The target is a DUF503 domain-containing protein.

Target sequence: MLVLVMEISIKLPYANSLKDKRSIRQSLVSQLKKGFSVSVRETAHQEDYQQLHLSLALVCLSELEGEQYAQRIEDFLYDFTLDKSCELQNVIWDILVVE

Starting minibinder sequence: MSYKAASQLILQLSKVLVGHHQHPELMSAEEARRRVGEVIEEAGDVSPALERVVLEEAGEAIRVAPDPKKFKAAFKRMPEEIYEQVDKELQ

In silico complex, binder last:
Amino acid sequence: MLVLVMEISIKLPYANSLKDKRSIRQSLVSQLKKGFSVSVRETAHQEDYQQLHLSLALVCLSELEGEQYAQRIEDFLYDFTLDKSCELQNVIWDILVVE
Amino acid sequence: MSYKAASQLILQLSKVLVGHHQHPELMSAEEARRRVGEVIEEAGDVSPALERVVLEEAGEAIRVAPDPKKFKAAFKRMPEEIYEQVDKELQ
């Protein structure tokens, strides 16, 4: 079984409260789930309204499929962060083999 | 270059391009071009053909950065061109 995993760090320089962050997080999480059917959660920086860190996972049928999903999710993240005046600070992904 | 390395190259380029586009007073076009060169050097596995693609695509995004529509178009084109070149090299 192959699993795409991604760790995503976003800076929110214009967020002034946890409420501002919540709005952006809810939009991003909703769109990731609808667009890619991923399992996704905020896994760090929950009390920092200028930082958003998400972890996601997606079951894949091959390394090629997983790499293609990673590229499509990255393309979405670049569009989303540019449109929301956020900064995509880090994206780390890998495809894990689970025997 | 692997797709995972290409992904990191694109990420570092994107930080420079968006940084210049959004805050030209903090990072000038000349500084952005210098930083693109540093990103290429730091990546380490960039072929001459891929370097040419990076310089062309990032250079265009910097050139058009004051125009939001032109910047967005150039910015979205860059990953596509980079992955296309990496695909050719992995054949």

All structures and binding effects described here are predicted by computation, not measured in the laboratory.

## Mutant 1: L11F

Binder L11, in helix 1, rests against target L88 and N90, and its backbone hydrogen-bonds to target Y78. In the prediction, L11F appears highly detrimental to binding. The mutant cannot be placed reliably on the target, possibly because the rigid ring fits poorly in the space leucine occupies. The starting design remains the parent sequence.

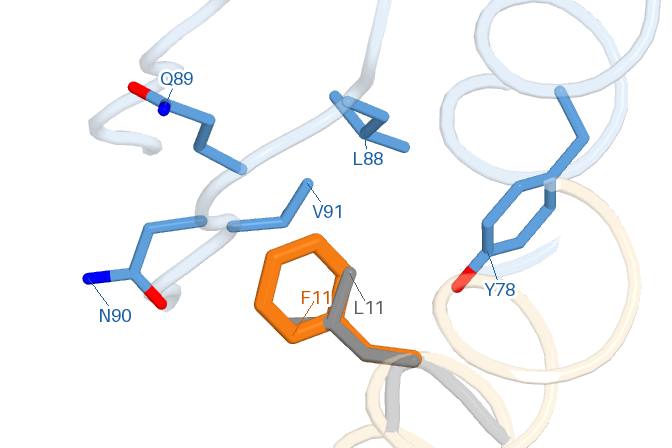
L11F overlaid on the parent pose, with the old side chain gray, the new one orange, and target Y78, L88, Q89, N90 and V91 blue. In every panel, a dashed line is a polar contact in that particular model; the text follows the consensus of the predictions, so the two can differ.

## Mutant 2: K4W+I10L+Q22Y

In binder helix 1, K4 contacts target W93 and forms a salt bridge with target D94, I10 meets target Y78, and Q22 grazes target L82 and S85. If these mutations are made, the parent sequence is expected to remain by far the better binder. No dependable binding geometry emerges, and the loss cannot be assigned to any one mutation.

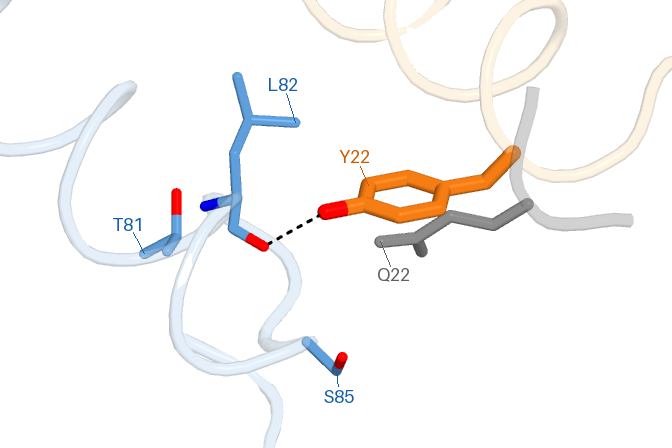
Q22Y beside target T81, L82 and S85.

## Mutant 3: F75Y

Binder F75, in helix 4, lies against target Y78 and L82. Between F75Y and the parent sequence, a large predicted advantage goes to the mutant, which becomes the new parent sequence. Tyrosine keeps the aromatic ring and touches the same residues. Its hydroxyl gains no evident target partner, so the contacts do not explain the improvement.

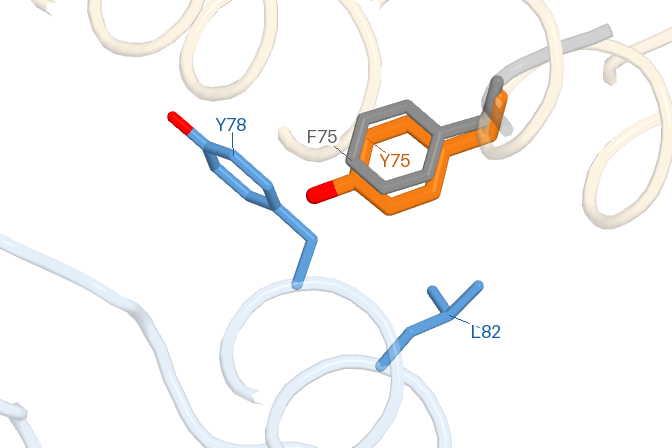
F75Y with target Y78 and L82.

## Mutant 4: L11R

Binder L11 sits against the target's strand residues L88 and N90, with a backbone hydrogen bond to target Y78. Against the parent sequence, L11R is predicted to make a much poorer binder. The model yields no trustworthy complex. A likely reason is the cost of burying a long, charged side chain at a site suited to a compact hydrophobic one.

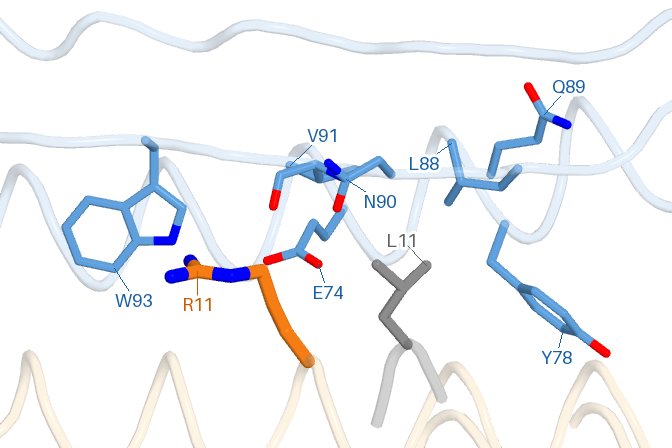
L11R among target E74, Y78, L88, Q89, N90, V91 and W93.

## Mutant 5: Q8I

Binder Q8, in helix 1, hydrogen-bonds to the backbone of target V91. For the Q8I mutant, the modelled interface binds less well. Isoleucine makes no persistent contact with the target. The exposed strand backbone probably needs a polar partner, which an amide supplies and a hydrocarbon cannot.

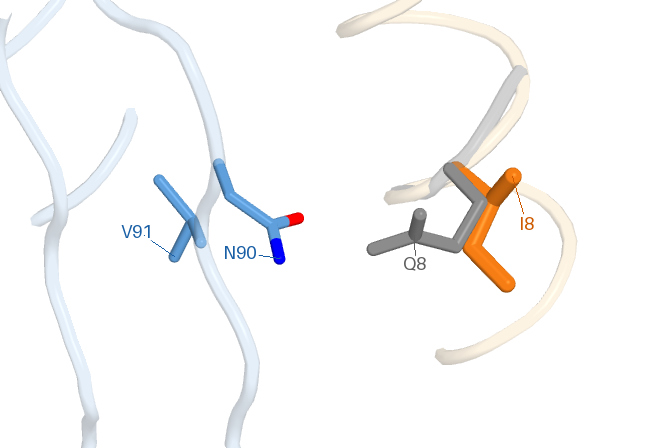
Q8I near target N90 and V91.

## Mutant 6: L11F

This mutation recurs in a parent sequence that now carries Y75, where binder L11 still contacts target L88, N90 and Y78. L11F appears strongly detrimental to predicted binding. The ring reaches target L88, Q89 and N90, but the backbone hydrogen bond to target Y78 is absent, and binder K15 loses both its packing and its hydrogen bond with target Q89. The bulkier residue may crowd out its neighbor one helical turn away.

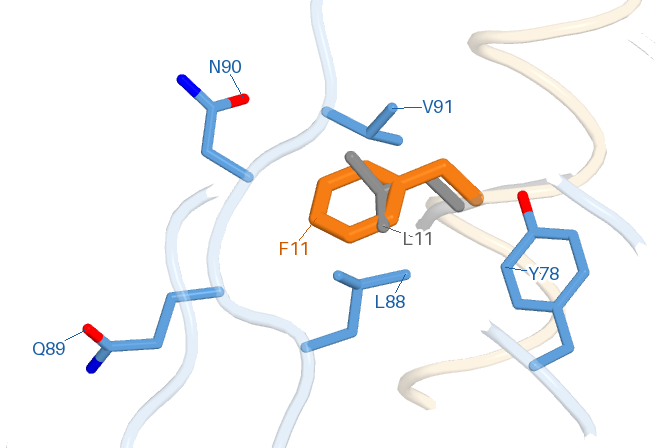
L11F with target Y78, L88, Q89, N90 and V91.

## Mutant 7: Y83Q

Binder Y83, in helix 4, leans on target Q71 and hydrogen-bonds to target E74. If Y83Q is introduced, the parent sequence is predicted to be much the stronger binder. The mutant has no well-defined placement. Glutamine can form hydrogen bonds, but it presumably lacks the reach and broad packing surface of tyrosine.

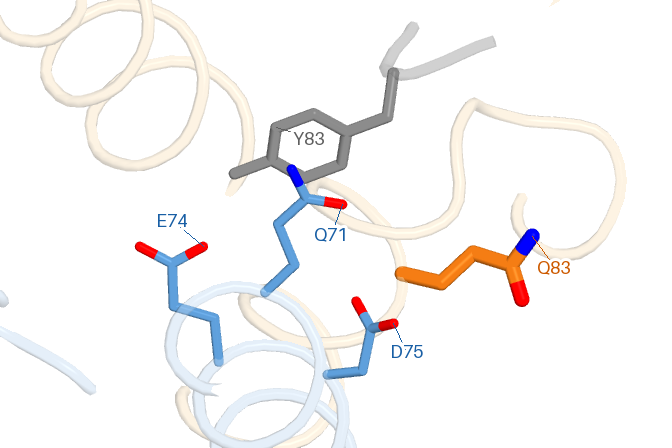
Y83Q overlaid on the parent pose, with target Q71, E74 and D75.

## Mutant 8: S7A

Binder S7, in helix 1, hydrogen-bonds to target E74 and W93. Comparing S7A with the parent sequence, the computed advantage lies heavily with the parent. No reliable complex is obtained. Because alanine differs from serine only by the hydroxyl, hydrogen bonding by this small group probably helps anchor the helix.

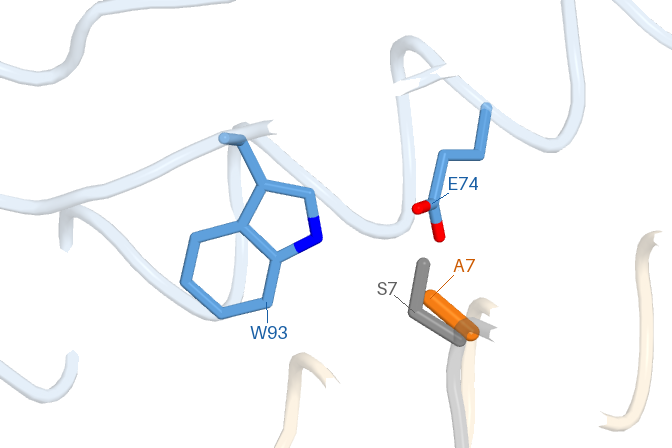
S7A overlaid on the parent pose, with target E74 and W93.

## Mutant 9: K72Q

Binder K72, in helix 4, forms salt bridges with target D79 and D83 and lies along target L82. Relative to the parent sequence, K72Q is predicted to give a poorer binder. Glutamine retains the contact with target L82 but loses the salt bridges, suggesting that positive charge matters beside this acidic helix.

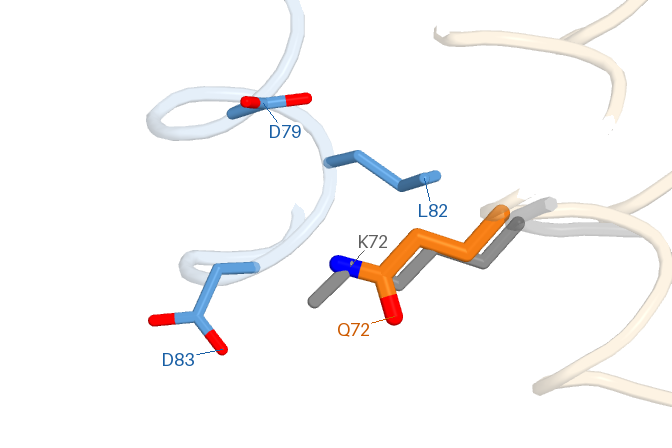
K72Q facing target D79, L82 and D83.

## Mutant 10: Y75N

The ring of binder Y75 contacts target Y78 and L82. For the Y75N mutant, the interface is expected to bind far more weakly. Asparagine only brushes target L82, and binder K72 loses its salt bridge to target D79. A short polar residue apparently cannot fill the space that either phenylalanine or tyrosine covers.

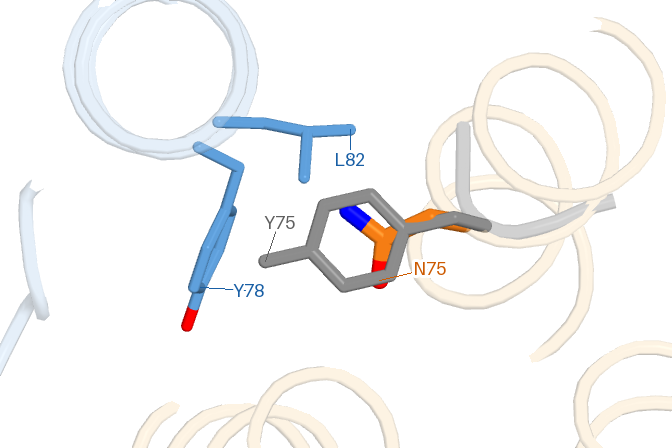
Y75N with target Y78 and L82.

## Mutant 11: Q22R

Binder Q22, late in helix 1, makes only glancing contact with target L82 and S85. Q22R appears beneficial to modelled binding and is carried into the parent sequence. Arginine hydrogen-bonds to the backbone of target T81, L82 and C86 and rests against target S85. Its long, positive side chain plausibly suits the carbonyls left exposed where the target helix gives way to a loop.

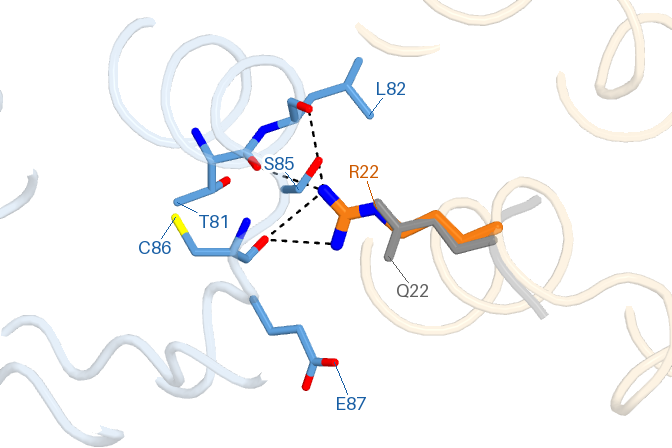
Q22R beside target T81, L82, S85, C86 and E87.

## Mutant 12: K4E+R22F+F71D

Binder K4 contacts target W93 and pairs with target D94, R22 bonds to the backbone of target T81, L82 and C86, and F71, in helix 4, touches target L82. If all three change, the parent sequence is predicted to bind far better than the result. The mutant's placement is uncertain. Repulsion from target D94, lost hydrogen bonds and a charge beside target L82 could each contribute, but their effects are not separated.

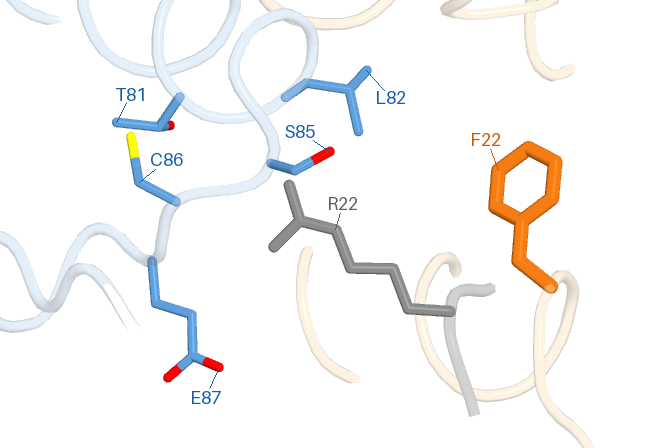
R22F overlaid on the parent pose, with target T81, L82, S85, C86 and E87.

## Mutant 13: K76Y

Binder K76, in helix 4, lies against target D79 and forms a salt bridge with it. Between K76Y and the parent sequence, predicted binding favors the parent by a wide margin. The mutant adopts no convincing bound arrangement, perhaps because a bulky neutral ring cannot replace the charge pairing.

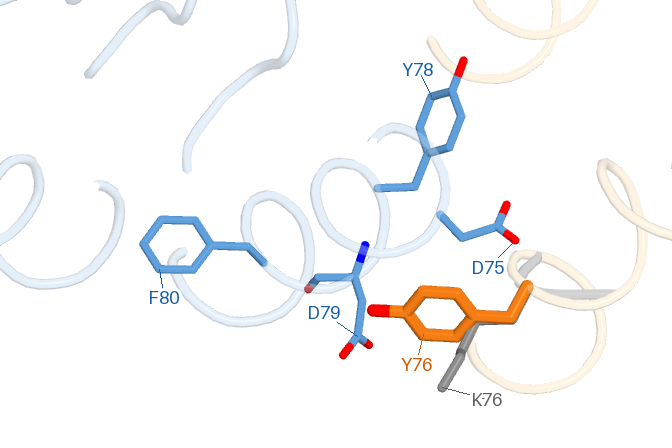
K76Y overlaid on the parent pose, with target D75, Y78, D79 and F80.

## Mutant 14: K15L

Binder K15, in helix 1, runs alongside target Q89 and hydrogen-bonds to its backbone. Against the parent sequence, K15L is predicted to leave a far poorer binder. Leucine loses these interactions and merely skims target L88. As at binder position 8, the target strand seems to favor a side chain that can bond to its backbone.

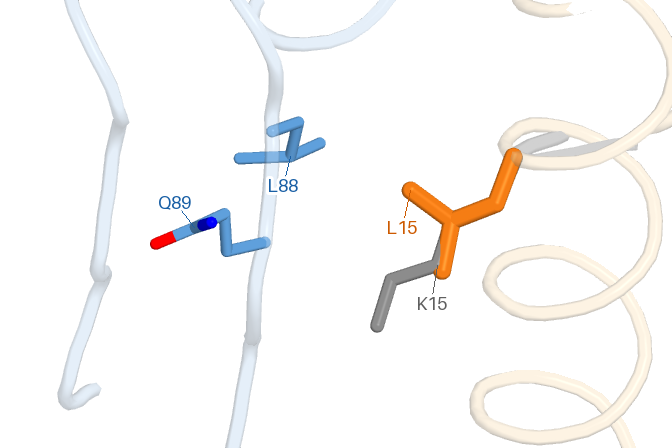
K15L near target L88 and Q89.

## Mutant 15: L26K+P79R+E80K

Binder P79, in helix 4, touches target Y78, whereas binder L26, in a loop, and E80, in helix 4, have no lasting target contact. For the L26K+P79R+E80K mutant, the computed interface binds better, and all three mutations enter the parent sequence.

Binder R79 keeps the contact with target Y78 and adds salt bridges to target D75 and D79, while binder K26 and K80 stay unengaged. Binder V18 now meets target L82, and binder K76 pairs with target D75. Meanwhile, binder S7 loses its packing with target W93, and binder K72 its bridge to target D79. Better charge matching through P79R is a plausible explanation, as is removing a proline from a helix, but no mutant isolates that mutation.

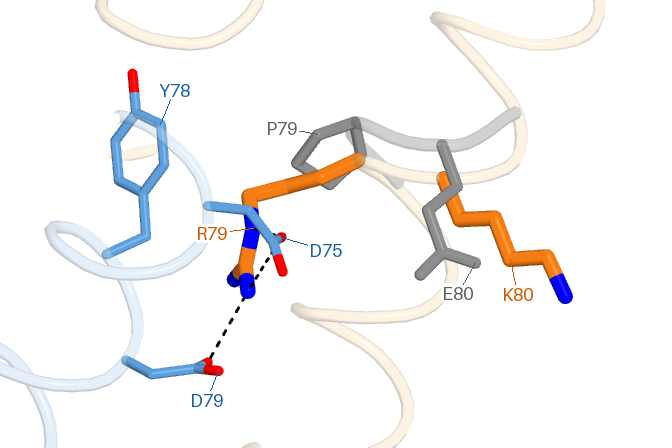
P79R and E80K with target D75, Y78 and D79.

## Mutant 16: Y3K+K4F+L11F

In binder helix 1, Y3 contacts target E67 and W93, K4 contacts target W93 and pairs with target D94, and L11 meets target Y78, L88 and N90. Y3K+K4F+L11F appears detrimental to predicted binding.

Binder K3 retains only target E67, and binder F4 only target W93, against which binder S7 packs again. Binder F11 keeps leucine's contacts and adds target Q89, while binder K15 once more loses its hold on that residue. This fits the crowding inferred for mutant 6, although the lost salt bridge may also matter.

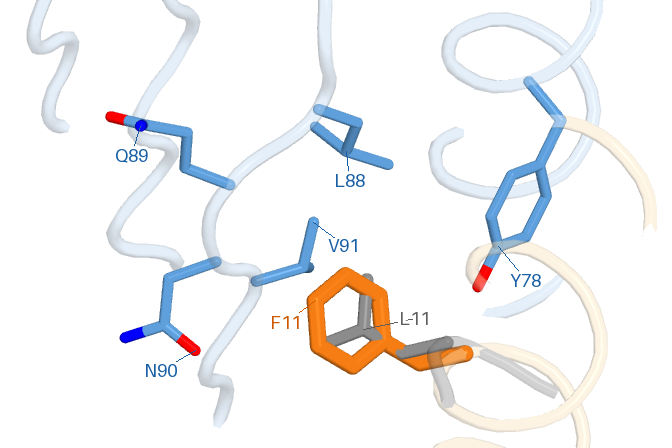
L11F among target Y78, L88, Q89, N90 and V91.

## Mutant 17: K72R

Binder K72 now contacts target L82 and forms a salt bridge with target D83. If K72R is made, the parent sequence is expected to be roughly matched as a binder. Arginine preserves both interactions, and binder S7 regains packing with target W93. Together with K72Q, this suggests that positive charge matters more than which residue supplies it. The parent sequence keeps lysine.

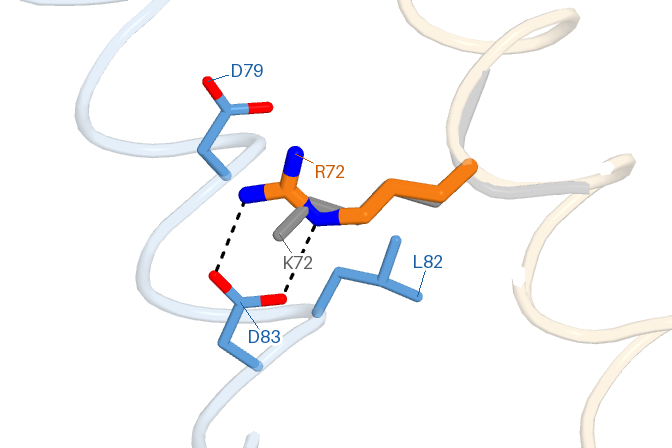
K72R facing target D79, L82 and D83.

## Final design and target preferences

The best design is mutant 15, which carries Q22R+L26K+F75Y+P79R+E80K. It has a confidently modelled interface and is predicted to bind far better than the starting design.

Final sequence: MSYKAASQLILQLSKVLVGHHRHPEKMSAEEARRRVGEVIEEAGDVSPALERVVLEEAGEAIRVAPDPKKFKAAYKRMRKEIYEQVDKELQ

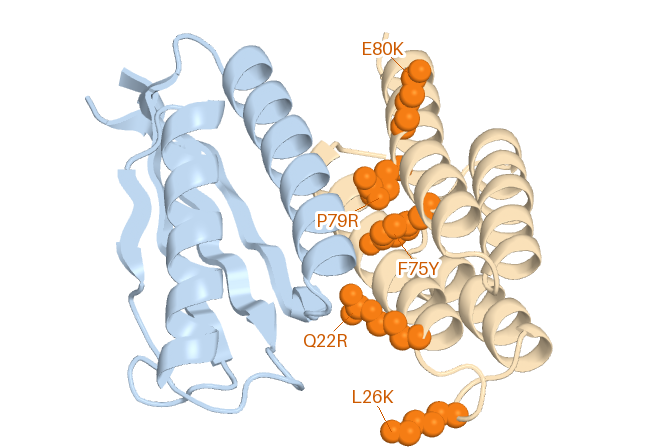
The final complex, with the target pale blue, the binder pale orange and side chains that differ from the start shown as orange spheres.

Along binder helix 1, the predictions favor a compact hydrophobic residue flanked by hydrogen-bonding ones. Binder L11 fits against target L88 and N90, the S7 hydroxyl engages target E74 and W93, and Q8 and K15 bond to the target's strand backbone. Binder R22 extends this backbone recognition to the end of the target helix.

Along binder helix 4, they favor tyrosine at position 75, against target Y78 and L82, and at position 83, against target Q71 and E74. Positive residues at binder positions 72, 76 and probably 79 complement target D75, D79 and D83, with lysine and arginine serving about equally at position 72.

The predictions disfavor phenylalanine or arginine at binder position 11, nonpolar replacements at 7, 8 and 15, smaller amides in place of the rings at 75 and 83, and neutral replacements at 72 and 76.